# Substitutions in an antibody Fv against a DHHA1 domain-containing protein

The target was a DHHA1 domain-containing protein from Gammaproteobacteria.

Target sequence: MKRRLVIGGHDVPVASLPYTLTSDAGHLMAQGETFAACYWDTPDGRVFSLRSADEGLDVSEIAKQYGGGGHRNASGFRVPFGHELTK

Starting Fv, with heavy chain (HC) and light chain (LC) each numbered sequentially: VH: QVQLQQSGTELVMPGASVKMSCKASGYTFTNFDMHWVKQRPGQGLEWIGSIYPEDGDTSHNEKFKGKATLTVDESSSTAYMQLSSLTSEDSAVYFCSRMLPGEFYLDYWGQGTSVTVSS VL: DIVLTQSPAILSVSPGERVSFSCRASQNIYNFLHWYQQRTNESPRLIIKYASSLASGIPSRFSGSGSGTDFTLSINSVESEDIADYYCQQGYGGKFTFGGGTKLELK

This is the structural model for those sequences.
């Protein structure tokens, strides 16, 4: 499933995908964007996997806004169900 | 089935370097961070650092900067850690463990590599 | 750095008893606290993630609770296979720390 959300103040492409696909799909979706996100749901909430191209944003700084982190081009965070990003 | 197979026991001289390996199988190597954790005999766990195989980006516990060098070989799905300027404080078991970027727990662990620095 | 303080250092129990392990963080880490079991001569094994979520394949006698700075791991009826060291770990902000561990042993 693919759509757009505002994450960390940026309007970005988002897709619901199994975690095994998130790196490849996120990289393709991030071309021409500030970054892209993939997510999957767990019993604990929604996990977001962020990817950016070298030209895009440092997604570790985006993820930190939600208590997550990672690397410049690959980061993530989790939000509980009921959070704005789960709607 | 996810497996992390680590290289064998190392007996080394003080002042030397050692390079150990962690071969991953059962998953897409470039999709996960690889973490390294130290455990001295009878002691707790101490995080060393991590590497993201896709781009080679690393993060280190400050205590281990200059001590531990983390690298990967994507073609063999293998992560490496080199320890330099060995002292008796480096005698420990070293674990590799993986993490999905964006999660912050270590879901699969290697069996550990024992390093003994002779006195 | 975020410091995790585990207490007590050693828990001595009889089989079938309920036990609780404490982990306290030096600052608010929300629910980003995870628990590991390490049996003698084995690698650590993830048992609880995000304070309260049971990891895959872990028996239901294990449970976790807490948020913020105060976290608890519980075993509601200890079995002999549960004899191990237990560690809490946090990765908030992408840098990892472990607690000092609590040893669970038989009386």
């Amino acid at each position: 499933m693919k759509r757009r959300l505002v994450i960390g103040g940026h309007d970005v492409p988002v897709a619901s995908l199994p975690y095994t696909l998130t790196s490849d799909a996120g990289h393709l979706m991030a071309q021409g964007e500030t970054f892209a996100a993939c997510y999957w749901d767990t019993p604990d909430g929604r996990v977001f996997s962020l990817r950016s191209a070298d030209e895009g944003l440092d997604v570790s700084e985006i993820a930190k806004q939600y208590g997550g982190g990672g690397h410049r081009n690959a980061s993530g965070f989790r939000v509980p169900f009921g959070h704005e990003l789960t709607k | 089935q996810v497996q992390l197979q680590q290289s064998g026991t190392e007996l080394v001289m003080p002042g030397a370097s050692v390079k150990m390996s962690c071969k991953a199988s059962g998953y897409t190597f470039t999709n996960f961070d690889m973490h390294w954790v130290k455990q001295r005999p009878g002691q707790g766990l101490e995080w060393i650092g991590s590497i993201y195989p896709e781009d080679g980006d690393t993060s280190h516990n400050e205590k281990f900067k200059g001590k531990a060098t983390l690298t990967v070989d994507e073609s063999s799905s293998t992560a490496y850690m080199q320890l330099s300027s060995l002292t008796s404080e480096d005698s420990a078991v070293y674990f590799c463990s993986r993490m999905l970027p964006g999660e912050f727990y270590l879901d699969y662990w290697g069996q550990g590599t024992s390093v003994t620095v002779s006195s | 750095d975020i410091v995790l303080t585990q207490s007590p250092a050693i828990l001595s129990v009889s089989p079938g008893e309920r036990v609780s392990f404490s982990c306290r963080a030096s600052q608010n880490i929300y629910n980003f606290l995870h628990w590991y079991q390490q049996r003698t001569n084995e690698s650590p094994r993830l048992i609880i993630k995000y304070a309260s979520s049971l990891a895959s394949g872990i028996p239901s006698r294990f449970s976790g609770s807490g948020s913020g700075t105060d976290f608890t791991l519980s075993i509601n009826s200890v079995e002999s296979e549960d004899i191990a060291d237990y560690y809490c770990q946090q990765g908030y902000g992408g840098k990892f720390t472990f607690g000092g561990g609590t040893k669970l042993e038989l009386k």

All structures and binding outcomes described here were computed, and none was measured.

1. HC Asp33→Tyr replaced a CDR-H1 residue that lay against target His71 and hydrogen-bonded to it. The variant was predicted to bind worse, so the starting design remained the parent sequence. No reliable complex emerged to show why, although a bulky ring may have fitted poorly where a short carboxylate had met the histidine.

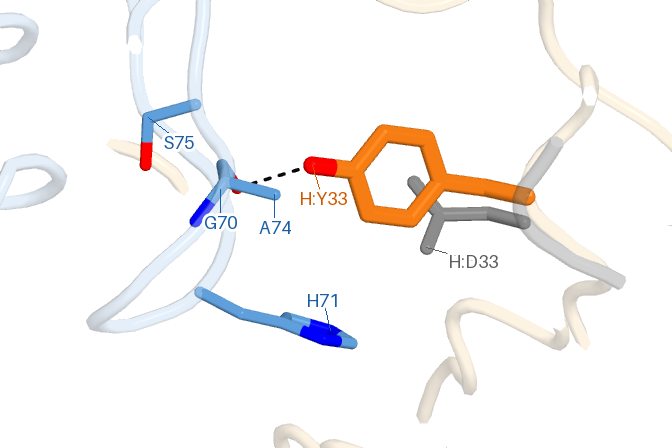
HC Asp33→Tyr is shown near target His71 and Ala74, with the old side chain gray, the new one orange and target residues blue. Only one of the repeated predictions is pictured each time, with dashes for its possible hydrogen bonds; the description keeps to bonds found in a majority of the models.

2. HC Pro101→Ile/LC Asn31→Asp changed a CDR-H3 proline that grazed target Ala74 and a CDR-L1 asparagine that grazed target Arg78. The pair was predicted to stabilize the complex and entered the parent sequence. The isoleucine packed against target Ala74 and Ser75, and the aspartate formed a salt bridge with target Arg78. Both fuller packing and charge pairing plausibly helped, but their shares could not be separated.

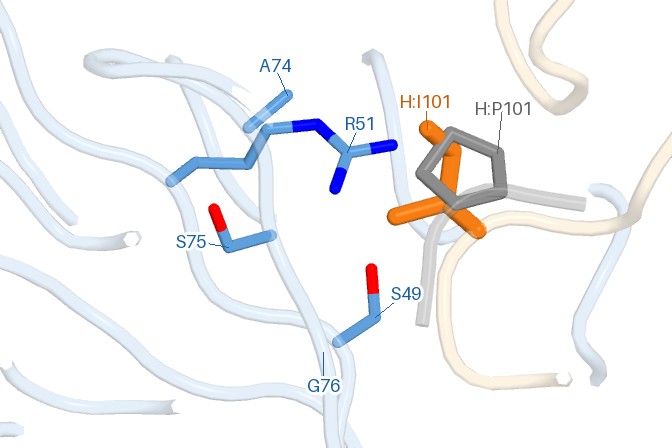
HC Pro101→Ile is shown with target Arg51, Ala74 and Ser75.

3. HC Asn31→Gly/LC Ser53→Tyr altered two hydrogen-bonding residues. The CDR-H1 asparagine had bonded to the target backbone at Tyr19, Thr20 and Ser23, and the CDR-L2 serine to target Asp44. Predicted binding was about the same, and neither substitution was kept. The glycine made no lasting contact, while the tyrosine rested on target Asp44. Either the lost bonds were worth little or the new packing offset them.

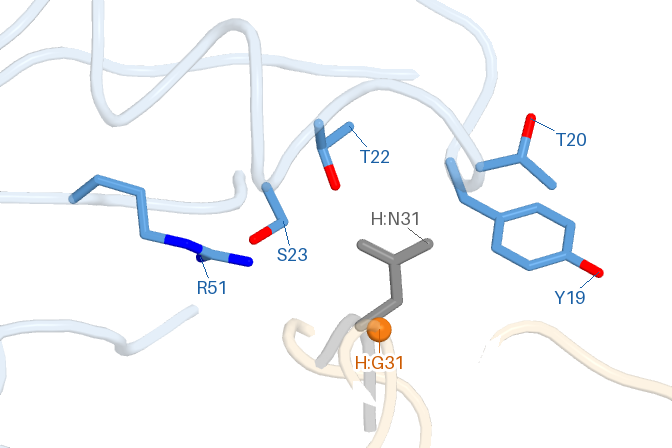
HC Asn31→Gly is shown with target Tyr19, Thr20 and Ser23.

4. HC Ile101→Val/HC Gly102→Leu/LC Phe32→Leu/LC Ser53→Tyr spanned three loops. In CDR-H3, the isoleucine had packed against target Ala74 and Ser75, and the glycine had skimmed the target strands around Val47 and Phe77. The CDR-L1 phenylalanine had brushed target Gly67 and Arg78, and the serine had bonded to target Asp44. The set was predicted to destabilize the complex severely and was dropped. Its placement was uncertain, but a leucine crowding the strands was one plausible cause.

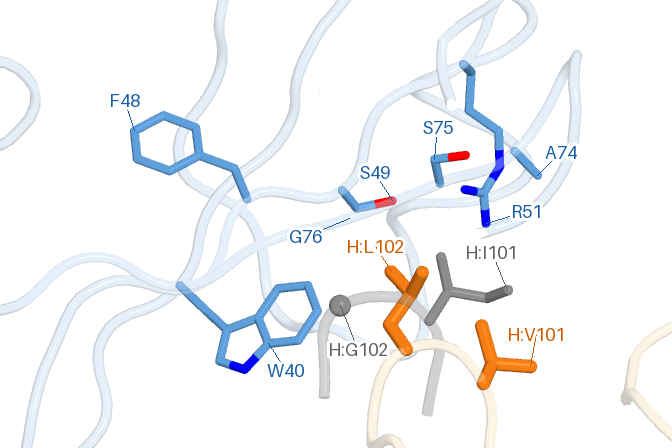
HC Ile101→Val/HC Gly102→Leu is shown with target Trp40, Phe48, Ser75 and Gly76.

5. HC Asn31→His exchanged the asparagine that bonded to the target backbone around Thr20. Predicted binding hardly moved, and the parent sequence stood. The histidine leaned on target Ser23, which also gained a hydrogen bond from HC Tyr52. Together with step 3, this suggested that the asparagine's bonds were replaceable.

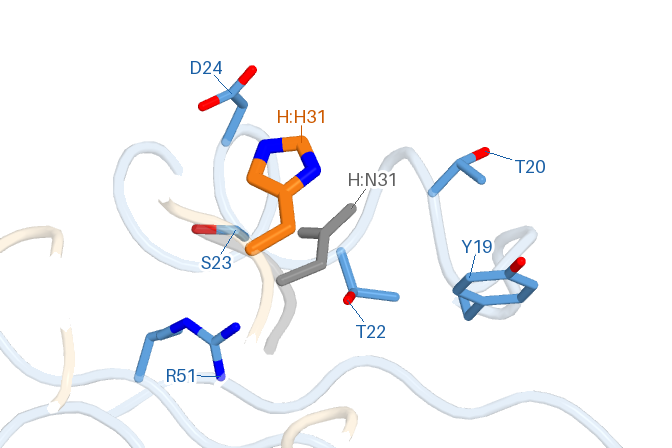
HC Asn31→His is shown with target Thr20, Ser23 and Asp24.

6. HC Glu54→Gln/HC Asp57→Tyr/HC Phe104→Met/LC Gly93→Phe came next. In CDR-H2, the glutamate had hydrogen-bonded to target Ser23 and His27, and the aspartate's backbone to target His71. The CDR-H3 phenylalanine had covered target Gly68, Gly76 and Phe77, and the CDR-L3 glycine had bonded backbone to backbone with target Gly67. Predicted to bind worse, the variant was discarded. It had no dependable bound structure, though the new rings may have been too large for sites of close backbone approach.

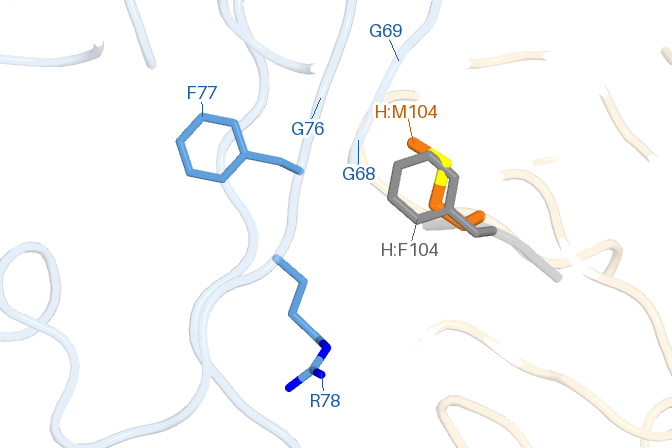
HC Phe104→Met is shown with target Gly68, Gly76 and Phe77.

7. HC Asp33→Leu/HC Gly102→Thr replaced the aspartate bonded to target His71 and the glycine beside the target strands. The design was predicted to bind far worse and was not kept. It could not be positioned reliably. Losing the carboxylate or adding a branched side chain against the strands could each have been responsible, in line with steps 1 and 4.

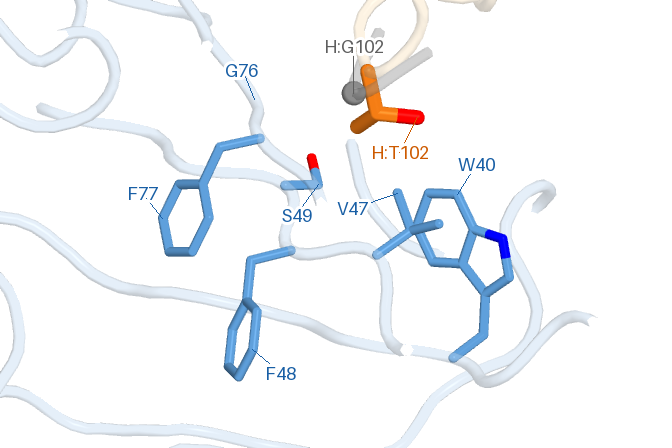
HC Gly102→Thr is shown with target Val47, Phe48, Gly76 and Phe77.

8. HC Phe32→Leu/HC Leu100→Asp/LC Phe32→Leu/LC Gly94→Asp involved two target patches. HC Phe32 in CDR-H1 had packed against target Tyr19, and HC Leu100 in CDR-H3 against target Tyr19 and Trp40. Both LC residues had lightly touched the target's Gly67–Gly69 loop. The combination was predicted to destabilize the complex and was set aside. Contact with that loop grew, including a bond from LC Asp94 to the backbone of target Gly70, but both HC positions nearly lost the aromatic patch. Weaker hydrophobic packing there may have outweighed the gains.

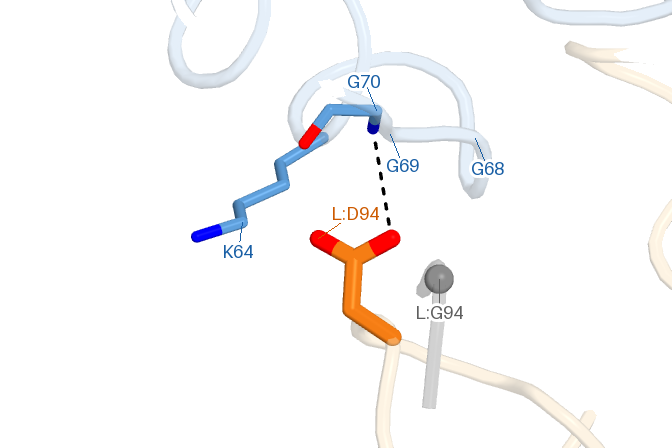
LC Gly94→Asp is shown with target Gly68, Gly69 and Gly70.

9. LC Phe32→Tyr added a hydroxyl to the CDR-L1 ring that brushed target Gly67 and Arg78. The predicted stability of the complex was essentially unchanged, as was the parent sequence. The tyrosine packed against target Gly67 and bonded to the backbone of target Arg78. That bond may only have repaid the cost of taking the hydroxyl out of water.

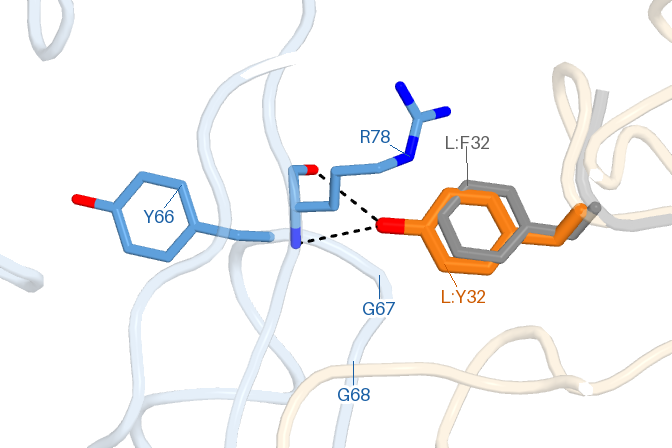
LC Phe32→Tyr is shown with target Gly67 and Arg78.

10. HC Ser59→Asp put a charge at a CDR-H2 position in marginal contact with target His71. The variant was predicted to bind about equally well and was not adopted. The new aspartate stayed peripheral, while HC Asp33 lost its hydrogen bond to target His71, suggesting that this particular bond was dispensable.

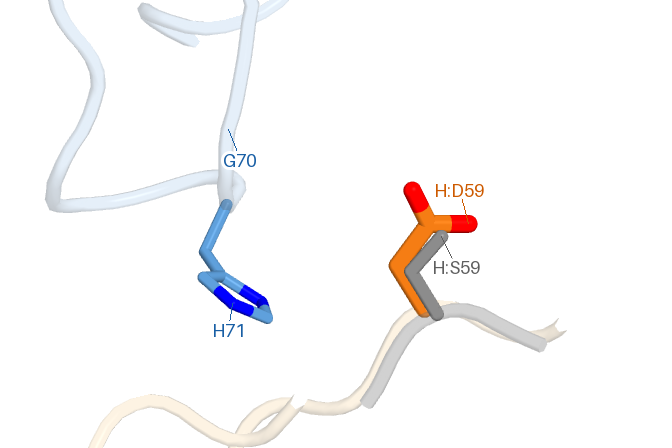
HC Ser59→Asp is shown with target Gly70 and His71.

11. HC Phe104→Thr removed the CDR-H3 ring lying across target Gly68, Gly76 and Phe77. This design was predicted to bind better and became the parent sequence. The threonine only grazed target Gly67, and the bond from HC Asp33 to target His71 lapsed, but LC Gly94 gained a backbone-to-backbone hydrogen bond with target Gly68. The smaller side chain probably let CDR-L3 settle against the glycine-rich loop.

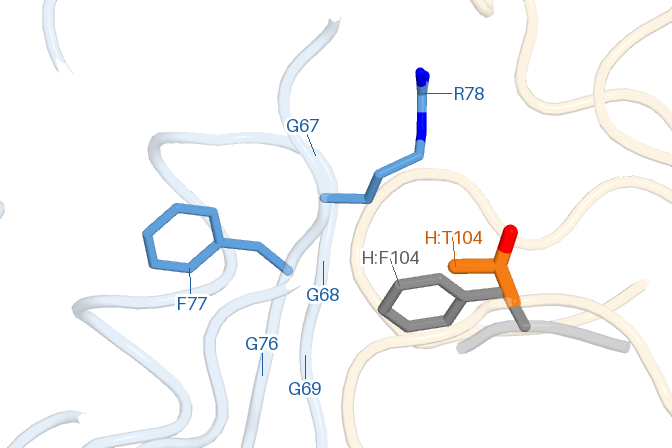
HC Phe104→Thr is shown with target Gly67, Gly68, Gly76 and Phe77.

12. LC Asp31→Arg/LC Phe32→Asn changed the CDR-L1 aspartate paired with target Arg78 and the ring that now rested on target Gly67. The complex was predicted to be destabilized, and the pair was dropped. The new arginine found no stable partner, and the asparagine scarcely reached target Gly67. Losing the salt bridge was a likely cause, although reduced packing may have contributed.

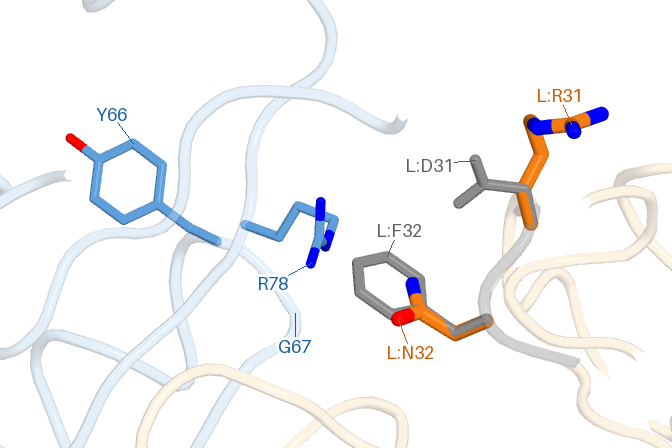
LC Asp31→Arg/LC Phe32→Asn is shown with target Gly67 and Arg78.

13. LC Tyr50→Arg/LC Gly93→Ala replaced a CDR-L2 tyrosine packed against target Asp44 and Arg78, and the glycine whose backbone bonded to target Gly67. The variant was predicted to bind much worse and was discarded. The new arginine sat close to target Arg78, the alanine lacked the backbone bond, and several CDR-H2 contacts shifted. Charge repulsion and a disturbed CDR-L3 fit were both credible explanations.

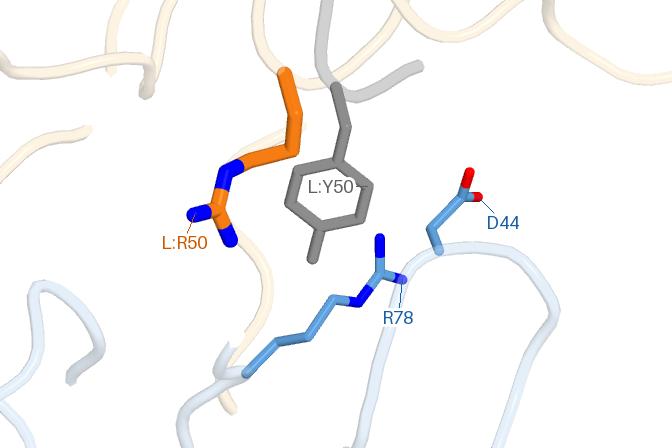
LC Tyr50→Arg is shown with target Asp44 and Arg78.

14. HC Asp33→Ser shortened a residue that by now made only glancing contact with target His71. It was predicted to destabilize the complex greatly, so the aspartate stayed. No trustworthy bound structure resulted, and the slight original contact did not explain so large a loss. The aspartate may have supported the loop shape or local electrostatics, which would also fit steps 1 and 7.

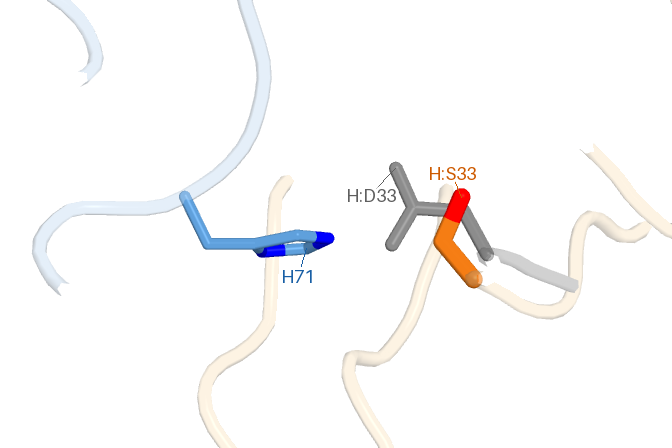
HC Asp33→Ser is shown with target His71.

15. LC Phe32→Met/LC Gly91→Leu exchanged the ring resting on target Gly67 and a CDR-L3 glycine that just reached the same residue. Predicted to bind better, the variant became the parent sequence. The methionine lightly touched target Gly67 and Arg78, and the leucine target Gly67 and Gly68. These contacts did not account for the gain, which might have come from packing between the antibody's own loops.

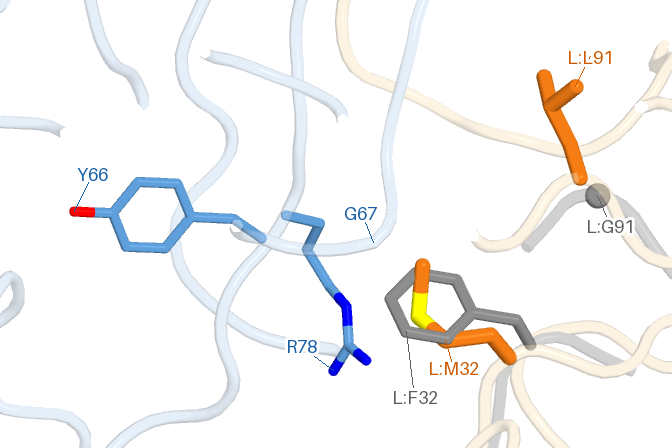
LC Phe32→Met/LC Gly91→Leu is shown with target Tyr66, Gly67 and Arg78.

16. HC Tyr105→Phe removed a hydroxyl from a CDR-H3 residue with no persistent target contact. It was predicted neither to stabilize nor to destabilize the complex appreciably, and the tyrosine was retained. The phenylalanine did not engage the target either, so the hydroxyl probably mattered little.

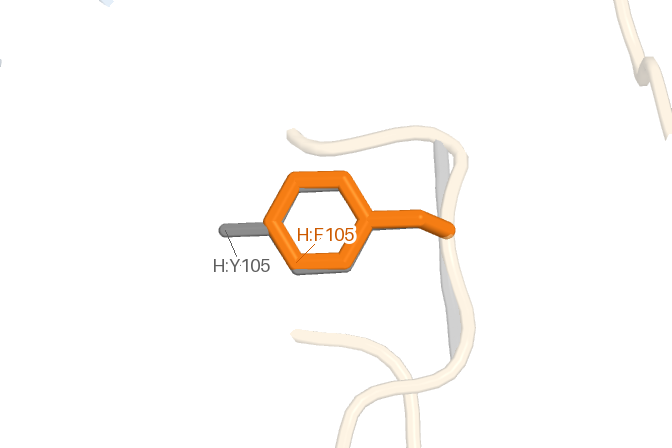
HC Tyr105→Phe is shown with no target residue near enough to draw.

17. HC Phe32→Val/HC Ile51→Thr/HC Glu54→Leu/LC Phe96→Leu altered CDR-H1, CDR-H2 and CDR-L3. HC Phe32 had packed against target Tyr19, the isoleucine had grazed target His71, and the glutamate had bonded to target Ser23 and His27. LC Phe96 had made no lasting target contact. The set was predicted to stabilize the complex and was carried forward. HC Leu54 lay against target His27, HC Asn31 and HC Tyr52 bonded to target Ser23, and HC Gly102 paired its backbone with that of target Arg78. Packing against target Tyr19 and Trp40 loosened. A small reseating of the Fv may have explained the gain, but no single substitution could be credited.

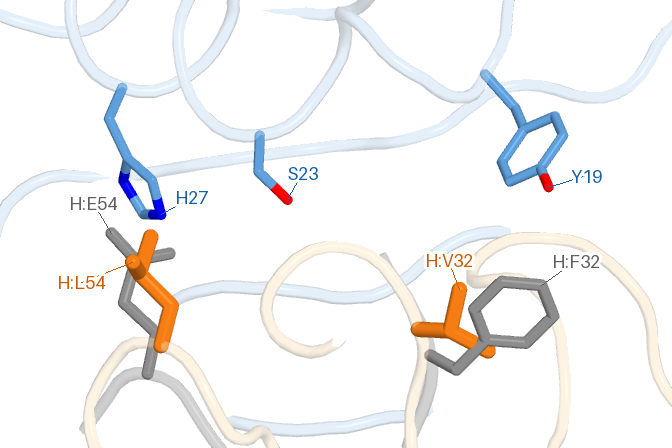
HC Phe32→Val/HC Glu54→Leu is shown with target Tyr19, Ser23 and His27.

The design from step 17 was the best overall and was predicted to bind far better than the start. It combined the substitutions of steps 2, 11, 15 and 17.

Final sequence: VH: QVQLQQSGTELVMPGASVKMSCKASGYTFTNVDMHWVKQRPGQGLEWIGSTYPLDGDTSHNEKFKGKATLTVDESSSTAYMQLSSLTSEDSAVYFCSRMLIGETYLDYWGQGTSVTVSS VL: DIVLTQSPAILSVSPGERVSFSCRASQNIYDMLHWYQQRTNESPRLIIKYASSLASGIPSRFSGSGSGTDFTLSINSVESEDIADYYCQQLYGGKLTFGGGTKLELK

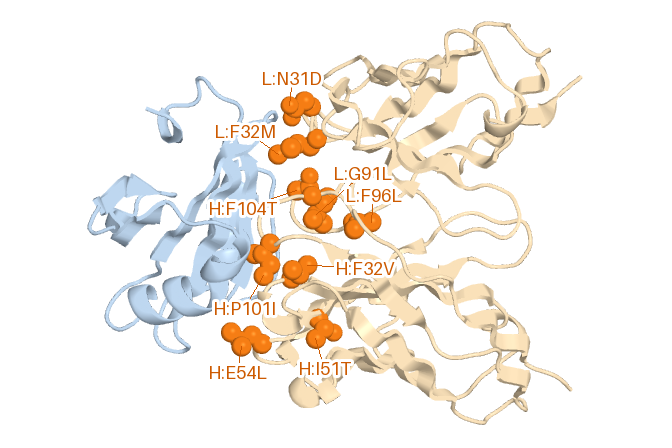
The final complex is shown with the target pale blue, the binder pale orange and side chains that differ from the start as orange spheres.

Around target Arg78 and Asp44, the predictions favored an acidic residue at LC 31 and tyrosine at LC 50, with LC Lys49 and LC Ser53 also engaging target Asp44. Along the target strands they favored hydrophobic HC Ile101 followed by HC Gly102, with nonpolar HC Leu100 against target Tyr19. The glycine-rich target loop suited a small residue at HC 104, glycine at LC 93 and the LC Met32/LC Leu91 pair. Near target His71, aspartate was preferred at HC 33, while HC Ser50, HC Tyr52 and HC Asp57 made the final direct contacts. HC 31 and HC 59 tolerated the changes tried.

The predictions argued against replacing HC Asp33. On the less direct evidence of combined substitutions, they also disfavored positive charge near target Arg78, a side chain at HC 102 or LC 93, and an acid at HC 100.